The binder covered a surface of the nucleotide exchange factor GrpE from Actinomycetes that was built from strands and their adjoining loops. The strands displayed a group of nonpolar side chains, with several charged residues nearby. The binder was an antibody Fv, made of heavy and light variable domains.

Target sequence: MQDKDFRPLLVDLATGVWRLRDKLGADHHAEDPGKLLKSITRQVNSLSDALADAGVVVQTHTGDRFDAGQSVEVVAFAPSAAVTHETVTETITPTVYIDGHLSQRGQIIVAVPENGAAQTDSEAQR

Starting design: VH: EVQLVESGGGLVQPGRSLRLSCAASGFTFSEALMNWVRQAPGKGLEWVSGIWIKYDYISYADSVQGRFTISRDNGKNSLYLQMNSLRAEDTALYFCAKRSFLEPDLEKAHVWGQGTMVTVSS VL: QSELTQPRSVSGSPGQSVTISCTGSSSDPKAYGVAHWYQQHPGKAPKLLISGNDERPSGVPDRFSGSKSGNTASLTISGLQAEDEADYYCQSLDVKRRTPVFGTGTDVTVL

Structure prediction before any mutation:
């Protein structure tokens, strides 16, 4: 089967990045910060939509309850007083699927309760 | 180019202390995950300690917990391993290893030094 | 304590395929994270061969491949060559202990 043509996506990404650079340029610093933030947010959402429409799915894991699996790599555990169970505190590299195929394995940091003990909801103890 | 150079190994008696150094170059040291890994003569690799420098997240193998202290000096791009209360079973070649993230070239993301030899004997 | 067991040695003639297993002691399929593989020639530092179960660095020949199923990771060397004679180690994360763990190591001999 012939490879999918990503040139339309690349053009959309290039244009979106160019607009973001223009919005963040020195000449626009006098604008209302709230309006600038909304404008930047819309452009980022448009880029995200262009990726999704082309079959590129980008997943963050931050805030998820940690559940060990093969699709995500834990690169560090971090003690935290702010959690009662193992929780993804940071996504270093997102998980990326292209047309349903894993193209980049996510890499995460997991916060753990400061006493070192961890349990999952799927088990009666830990 | 990415380079890691270990130093500070030597012959010491049991119960004594030794401090290993690893000089790093060619990458952003302050954002790396750095590890010490050792290999006893004729044996396999054993992870000893690691530090994710940006967040100061530190961990140790059970066999060295309480005796070894990992540290760094970002100004000198240097990683250290303070080894106290040394035992004969700590005799090994000690490697410094780095792992960087968001580096698309896996060979540059995973780099090892050549090691420094520590011998603990009477 | 969790342990990653590899065969002590494997051997093959030039051009043959060999497979090295790396098996965790726990039956829980979530006990270990992804597997990385390192090659170590005598007197040399380890070198990455496979990252994240199956990703090969661009400088590593395509005769090296990796996979993982359950608690067993595998490294396959197809078309064995004399320079492949070395020690091979898997490395993963022990999820319960929250620390890296290396496999026991495998000595590959080319006959």
């Amino acid at each position: 089967m012939q490879d999918k043509d990503f040139r339309p996506l690349l053009v959309d990404l290039a244009t979106g990045v160019w607009r973001l650079r223009d919005k963040l340029g020195a000449d626009h610093h006098a604008e209302d910060p709230g309006k600038l933030l909304k404008s930047i947010t819309r452009q980022v959402n448009s880029l995200s939509d262009a990726l999704a429409d082309a079959g590129v799915v980008v997943q963050t894991h931050t805030g998820d309850r940690f559940d060990a699996g093969q699709s995500v790599e834990v690169v560090a555990f971090a003690p935290s007083a702010a959690v009662t169970h193992e929780t993804v505190t940071e996504t270093i590299t997102p998980t990326v699927y292209i047309d349903g195929h894993l193209s980049q394995r996510g890499q995460i940091i997991v916060a753990v309760p400061e006493n070192g003990a961890a349990q999952t909801d799927s088990e009666a103890q830990r | 180019e990415v380079q890691l150079v270990e130093s500070g190994g030597g012959l010491v008696q049991p119960g004594r202390s030794l401090r290993l150094s690893c000089a790093a170059s060619g990458f952003t040291f302050s954002e790396a995950l750095m590890n010490w890994v050792r290999q006893a003569p004729g044996k396999g690799l054993e992870w000893v300690s690691g530090i994710w420098i940006k967040y100061d997240y530190i961990s140790y193998a059970d066999s060295v917990q309480g005796r070894f202290t990992i540290s760094r000096d970002n100004g000198k791009n240097s990683l250290y391993l303070q080894m106290n209360s040394l035992r004969a079973e700590d005799t090994a070649l000690y490697f410094c290893a780095k792992r960087s993230f968001l580096e698309p070239d896996l060979e540059k993301a995973h780099v090892w030094g050549q090691g420094t030899m520590v011998t603990v004997s009477s | 304590q969790s342990e990653l067991t590899q065969p002590r040695s494997v051997s093959g003639s030039p051009g043959q395929s060999v497979t090295i297993s790396c098996t965790g002691s726990s039956s829980d399929p979530k006990a270990y994270g992804v597997a990385h593989w390192y090659q170590q020639h005598p007197g040399k530092a380890p070198k990455l061969l496979i990252s994240g179960n199956d990703e090969r660095p661009s400088g590593v020949p395509d005769r090296f491949s990796g996979s993982k199923s359950g608690n067993t990771a595998s490294l396959t060397i197809s078309g064995l060559q004399a320079e492949d004679e070395a020690d091979y180690y898997c490395q993963s994360l022990d999820v319960k202990r929250r620390t890296p763990v290396f496999g026991t190591g495998t000595d590959v001999t080319v006959l």

All structures and outcomes described here were predicted by computer, and none was tested in an experiment. Residues are numbered sequentially along each chain, without an antibody numbering scheme. Binder residues are marked heavy or light, and all others belong to the target.

## Design 1: heavy 101 and light 98

The first design combined F to N at heavy position 101 with R to L at light position 98. Heavy F101, in CDR-H3, had rested against target V75, I92 and Q107. Light R98, in CDR-L3, had touched F77, V112 and A118 and formed a salt bridge with E86.

The pair was predicted to be harmful, so the starting design remained the current lead. No reliable binding arrangement emerged. Losing either the aromatic ring or the positive charge could have been responsible.

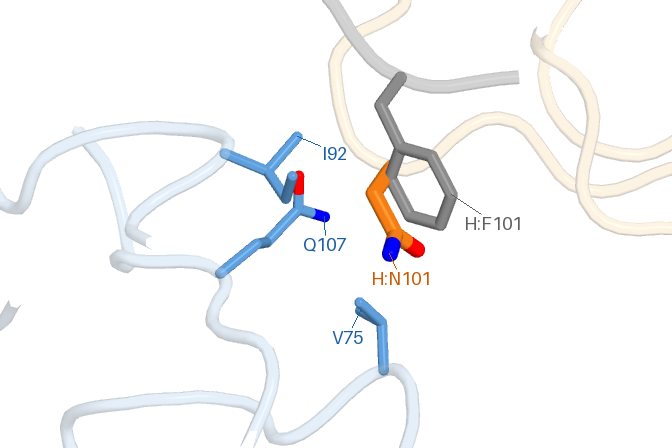
F to N at heavy position 101 is overlaid on the earlier pose near target V75, I92 and Q107, with the old side chain gray, the new one orange and target residues blue. Dashes in these pictures mark polar contacts in a single prediction; the text counts only contacts that most of the models share.

## Design 2: light 30

In CDR-L1, K to R at light position 30 replaced a lysine that paired with target D67 and touched A68. This was predicted to be harmless, with no gain, and was not kept. The pose shifted, and arginine held the salt bridge while also reaching G69, so the two basic residues appeared interchangeable.

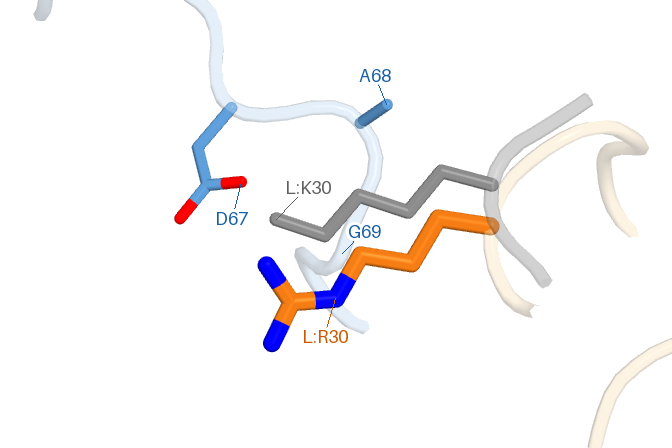
K to R at light position 30 is shown with target D67, A68 and G69.

## Design 3: heavy 101 and light 98

Here F to L at heavy position 101 accompanied R to Q at light position 98. These replaced the ring against target V75, I92 and Q107 and the arginine that paired with E86 beside F77.

The combination was predicted to be harmful and was dropped. The binder could not be placed with confidence. Leucine stayed nonpolar and glutamine polar, which suggested that ring shape, charge or both mattered beyond polarity alone.

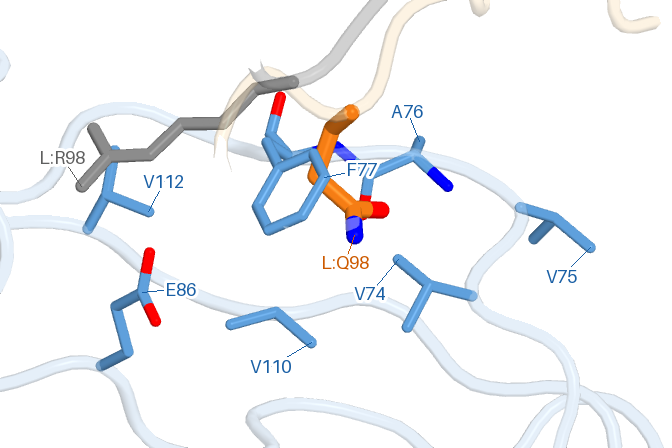
R to Q at light position 98 is overlaid on the earlier pose near target F77, E86 and V112.

## Design 4: heavy 57 and light 36

Y to W at heavy position 57, in CDR-H2, came with H to K at light position 36, in CDR-L1. The tyrosine had lain against target A78 and I109, and the histidine had hydrogen bonded to E73.

Together they were predicted to be harmful, and the current lead stood. There was no trustworthy pose to inspect. Tryptophan may have been too bulky, or lysine a poor match for the histidine's bonding geometry, but the effects could not be separated.

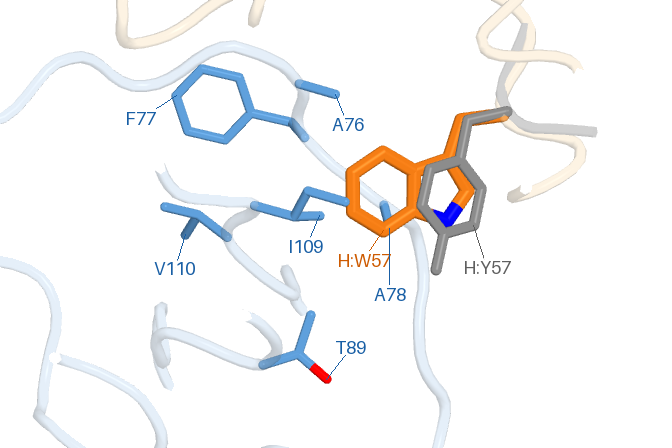
Y to W at heavy position 57 is overlaid on the earlier pose near target A76, A78 and I109.

## Design 5: light 98

R to I at light position 98 was made alone, removing the arginine that met target F77, V112, A118 and E86. It was predicted to be harmful and was discarded. Although the new contacts were uncertain, this design isolated the position. A short, branched, neutral side chain probably could not replace one that both lay along F77 and reached the charge of E86.

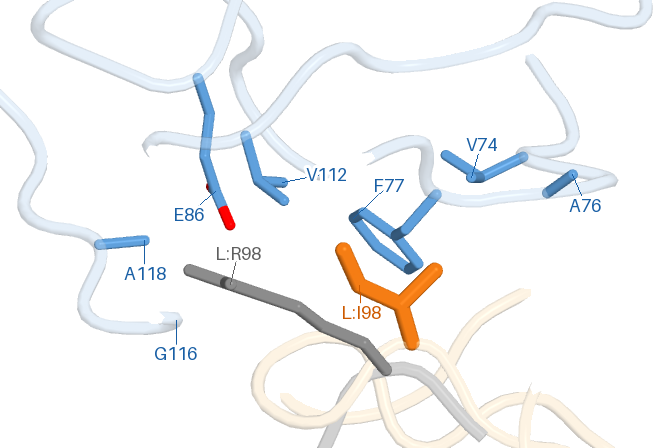
R to I at light position 98 is overlaid on the earlier pose near target F77, E86, V112 and A118.

## Design 6: heavy 57

Y to I at heavy position 57 replaced the ring that sat on target A78 and I109. This was predicted to be very helpful, and the design became the current lead.

Isoleucine kept both contacts and added A76. A compact aliphatic side chain likely fitted this patch of alanines and isoleucine better than a long ring with a polar tip. The large gain came even though heavy Y55 lost its hydrogen bond to target E90.

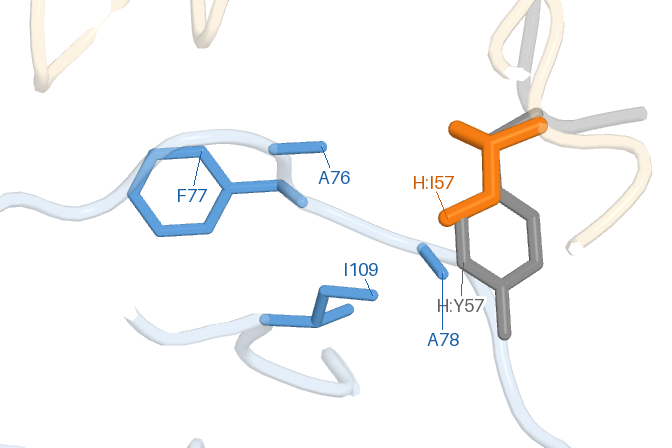
Y to I at heavy position 57 is shown with target A76, F77, A78 and I109.

## Design 7: heavy 52 and light 95

This design joined W to L at heavy position 52, in CDR-H2, with V to L at light position 95, in CDR-L3. The tryptophan had spanned target V75, A76, I92 and I109, whereas the valine only grazed F77.

Predicted to be helpful, both replacements were carried forward in the current lead. Heavy L52 retained only I109, while light L95 settled against V74 and F77. Elsewhere, heavy L102 regained contact with T93 and heavy Y55 lost contact with I92. Longer reach on the light chain or less crowding on the heavy chain could explain the gain, but neither replacement was tested alone.

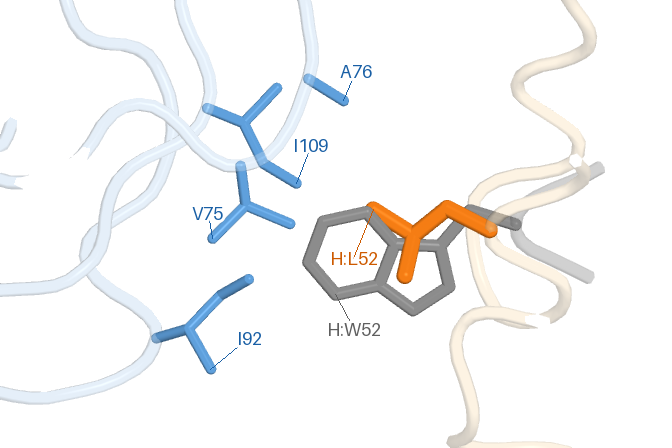
W to L at heavy position 52 is shown with target V75, A76, I92 and I109.

## Design 8: light 52

G to Y at light position 52 put a large side chain in CDR-L2, where glycine had just brushed target R105. The replacement was predicted to be harmful and was left behind.

Tyrosine hydrogen bonded to E73 and Q107 and leaned on R105. Light D54 and light E55 gained salt bridges to R105, while light V34 lost its contact there. These mostly added contacts did not explain the outcome.

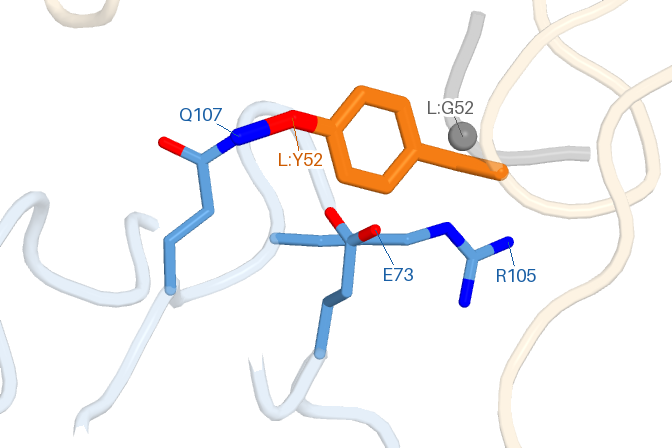
G to Y at light position 52 is shown with target E73, R105 and Q107.

## Design 9: heavy 52

L to Y at heavy position 52 returned a ring to a site where leucine touched only target I109. It was predicted to be harmless but no better, so leucine stayed. Tyrosine reached V75 and I92 as well as I109, suggesting that broader coverage from this position added little.

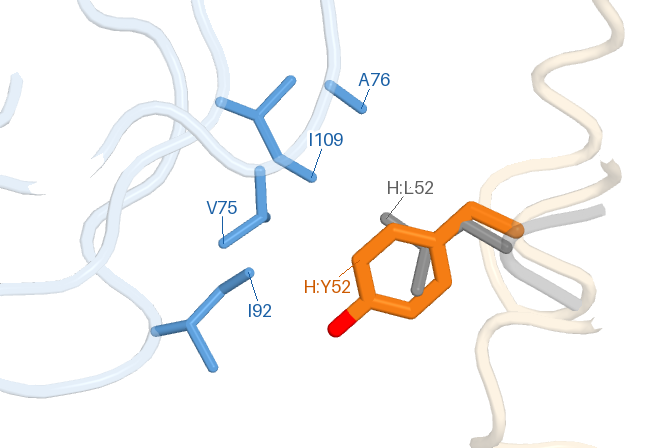
L to Y at heavy position 52 is shown with target V75, A76, I92 and I109.

## Design 10: heavy 102

In CDR-H3, L to N at heavy position 102 exchanged a leucine resting on target T93 for an amide. The predicted effect was neutral, leaving the current lead in place. Asparagine hydrogen bonded to T93 and the backbone of I92, perhaps making up for the lost nonpolar contact.

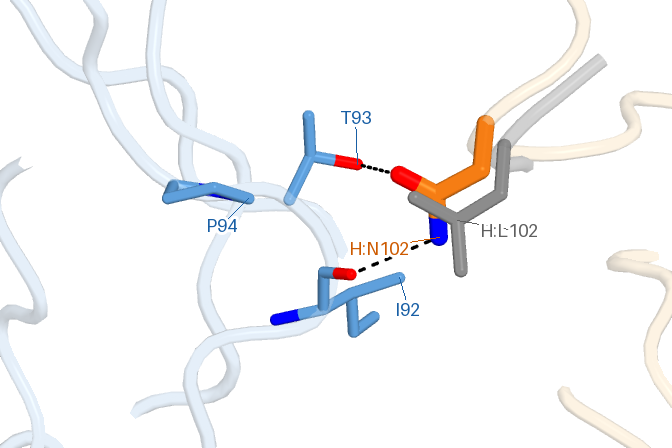
L to N at heavy position 102 is shown with target I92, T93 and P94.

## Design 11: light 99

T to V at light position 99 altered a CDR-L3 residue with no consistent target contact. The change was predicted to be harmless, without benefit, and was not adopted. Valine formed no lasting contact either, which probably explained why the hydroxyl was dispensable.

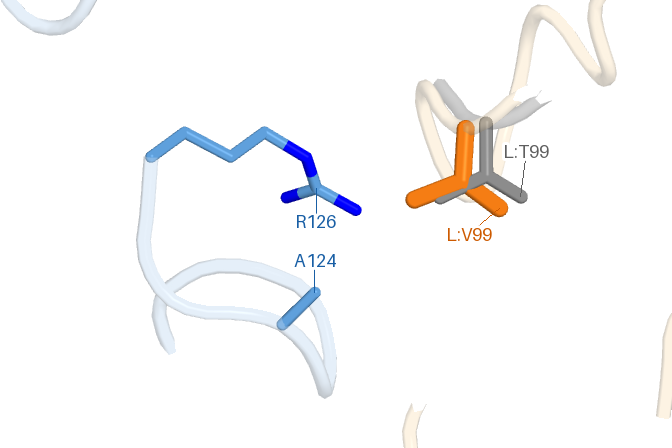
T to V at light position 99 is shown with target A124 and R126.

## Design 12: light 95 and 98

L to W at light position 95 was paired with R to K at light position 98. The leucine had touched target V74 and F77, and the arginine F77, V112 and E86.

The prediction was that the pair was harmless, and the current lead was unchanged. Tryptophan kept the leucine's contacts and added F66. Lysine reproduced the arginine's contacts, including the E86 salt bridge, consistent with a preference for a long, positive side chain there.

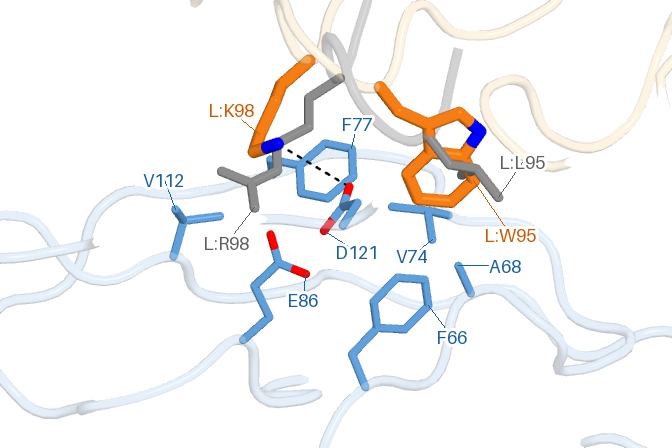
R to K at light position 98 and L to W at light position 95 are shown with target F66, V74, F77, E86 and V112.

## Design 13: heavy 59

S to N at heavy position 59 lengthened a CDR-H2 residue that had no persistent contact with the target. It was predicted to make no real difference and was not retained. Asparagine only skimmed F77, likely too lightly to matter.

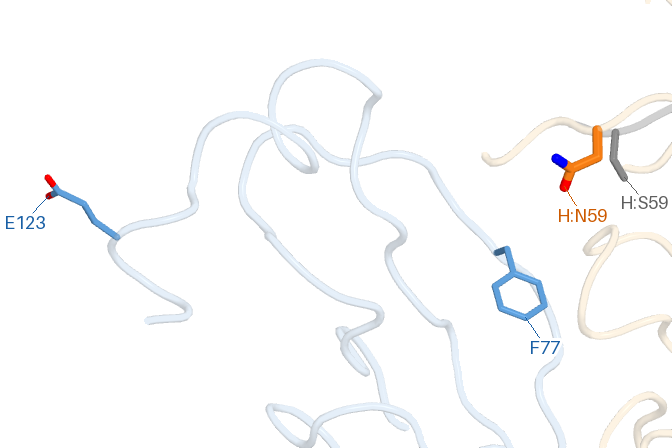
S to N at heavy position 59 is shown with target F77 and E123.

## Design 14: light 30

K to D at light position 30 reversed the charge of a residue that paired with target D67 and lay against A68 and G69. The reversal was predicted to be harmless, and the current lead kept its lysine. Aspartate touched only A68, so the salt bridge apparently contributed little.

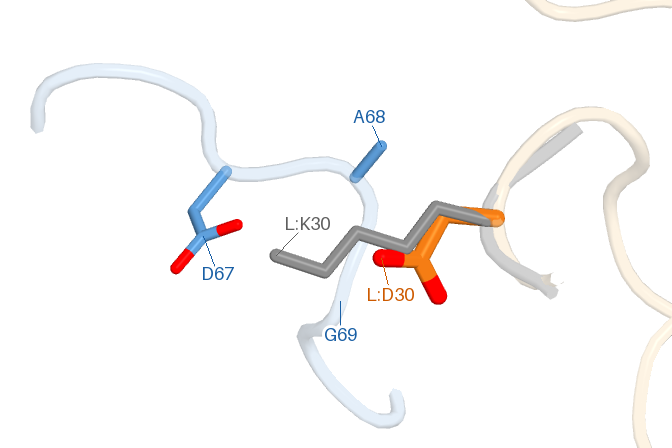
K to D at light position 30 is shown with target D67, A68 and G69.

## The resulting binder

Design 7 was the best overall, carrying W to L at heavy position 52, Y to I at heavy position 57 and V to L at light position 95. It was predicted to be far better than the start, with moderate confidence in its modelled interface.

Final design: VH: EVQLVESGGGLVQPGRSLRLSCAASGFTFSEALMNWVRQAPGKGLEWVSGILIKYDIISYADSVQGRFTISRDNGKNSLYLQMNSLRAEDTALYFCAKRSFLEPDLEKAHVWGQGTMVTVSS VL: QSELTQPRSVSGSPGQSVTISCTGSSSDPKAYGVAHWYQQHPGKAPKLLISGNDERPSGVPDRFSGSKSGNTASLTISGLQAEDEADYYCQSLDLKRRTPVFGTGTDVTVL

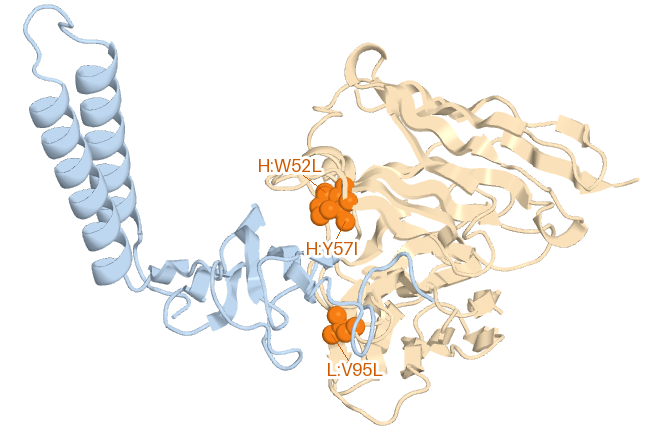
The whole final complex is shown with the target pale blue, the binder pale orange and the side chains that differ from the start as orange spheres.

The predictions favored a compact nonpolar side chain at heavy position 57, against target A76, A78 and I109, and a long, positive one at light position 98, lying along F77 and reaching E86. Leucines at heavy position 52 and light position 95 were favored as a pair, though each site also accepted a ring.

Heavy F101 covered target V75 and I92, and light H36 bonded to E73. Both seemed worth keeping, although they were changed only alongside other residues. Heavy R99 and heavy Y55 engaged E73 and E90 respectively in the final model and were never varied. Light positions 30 and 99 and heavy positions 59 and 102 tolerated the replacements tried.

The predictions argued against neutral residues at light position 98, against tyrosine at light position 52 and, less certainly, against bulky rings at heavy position 57.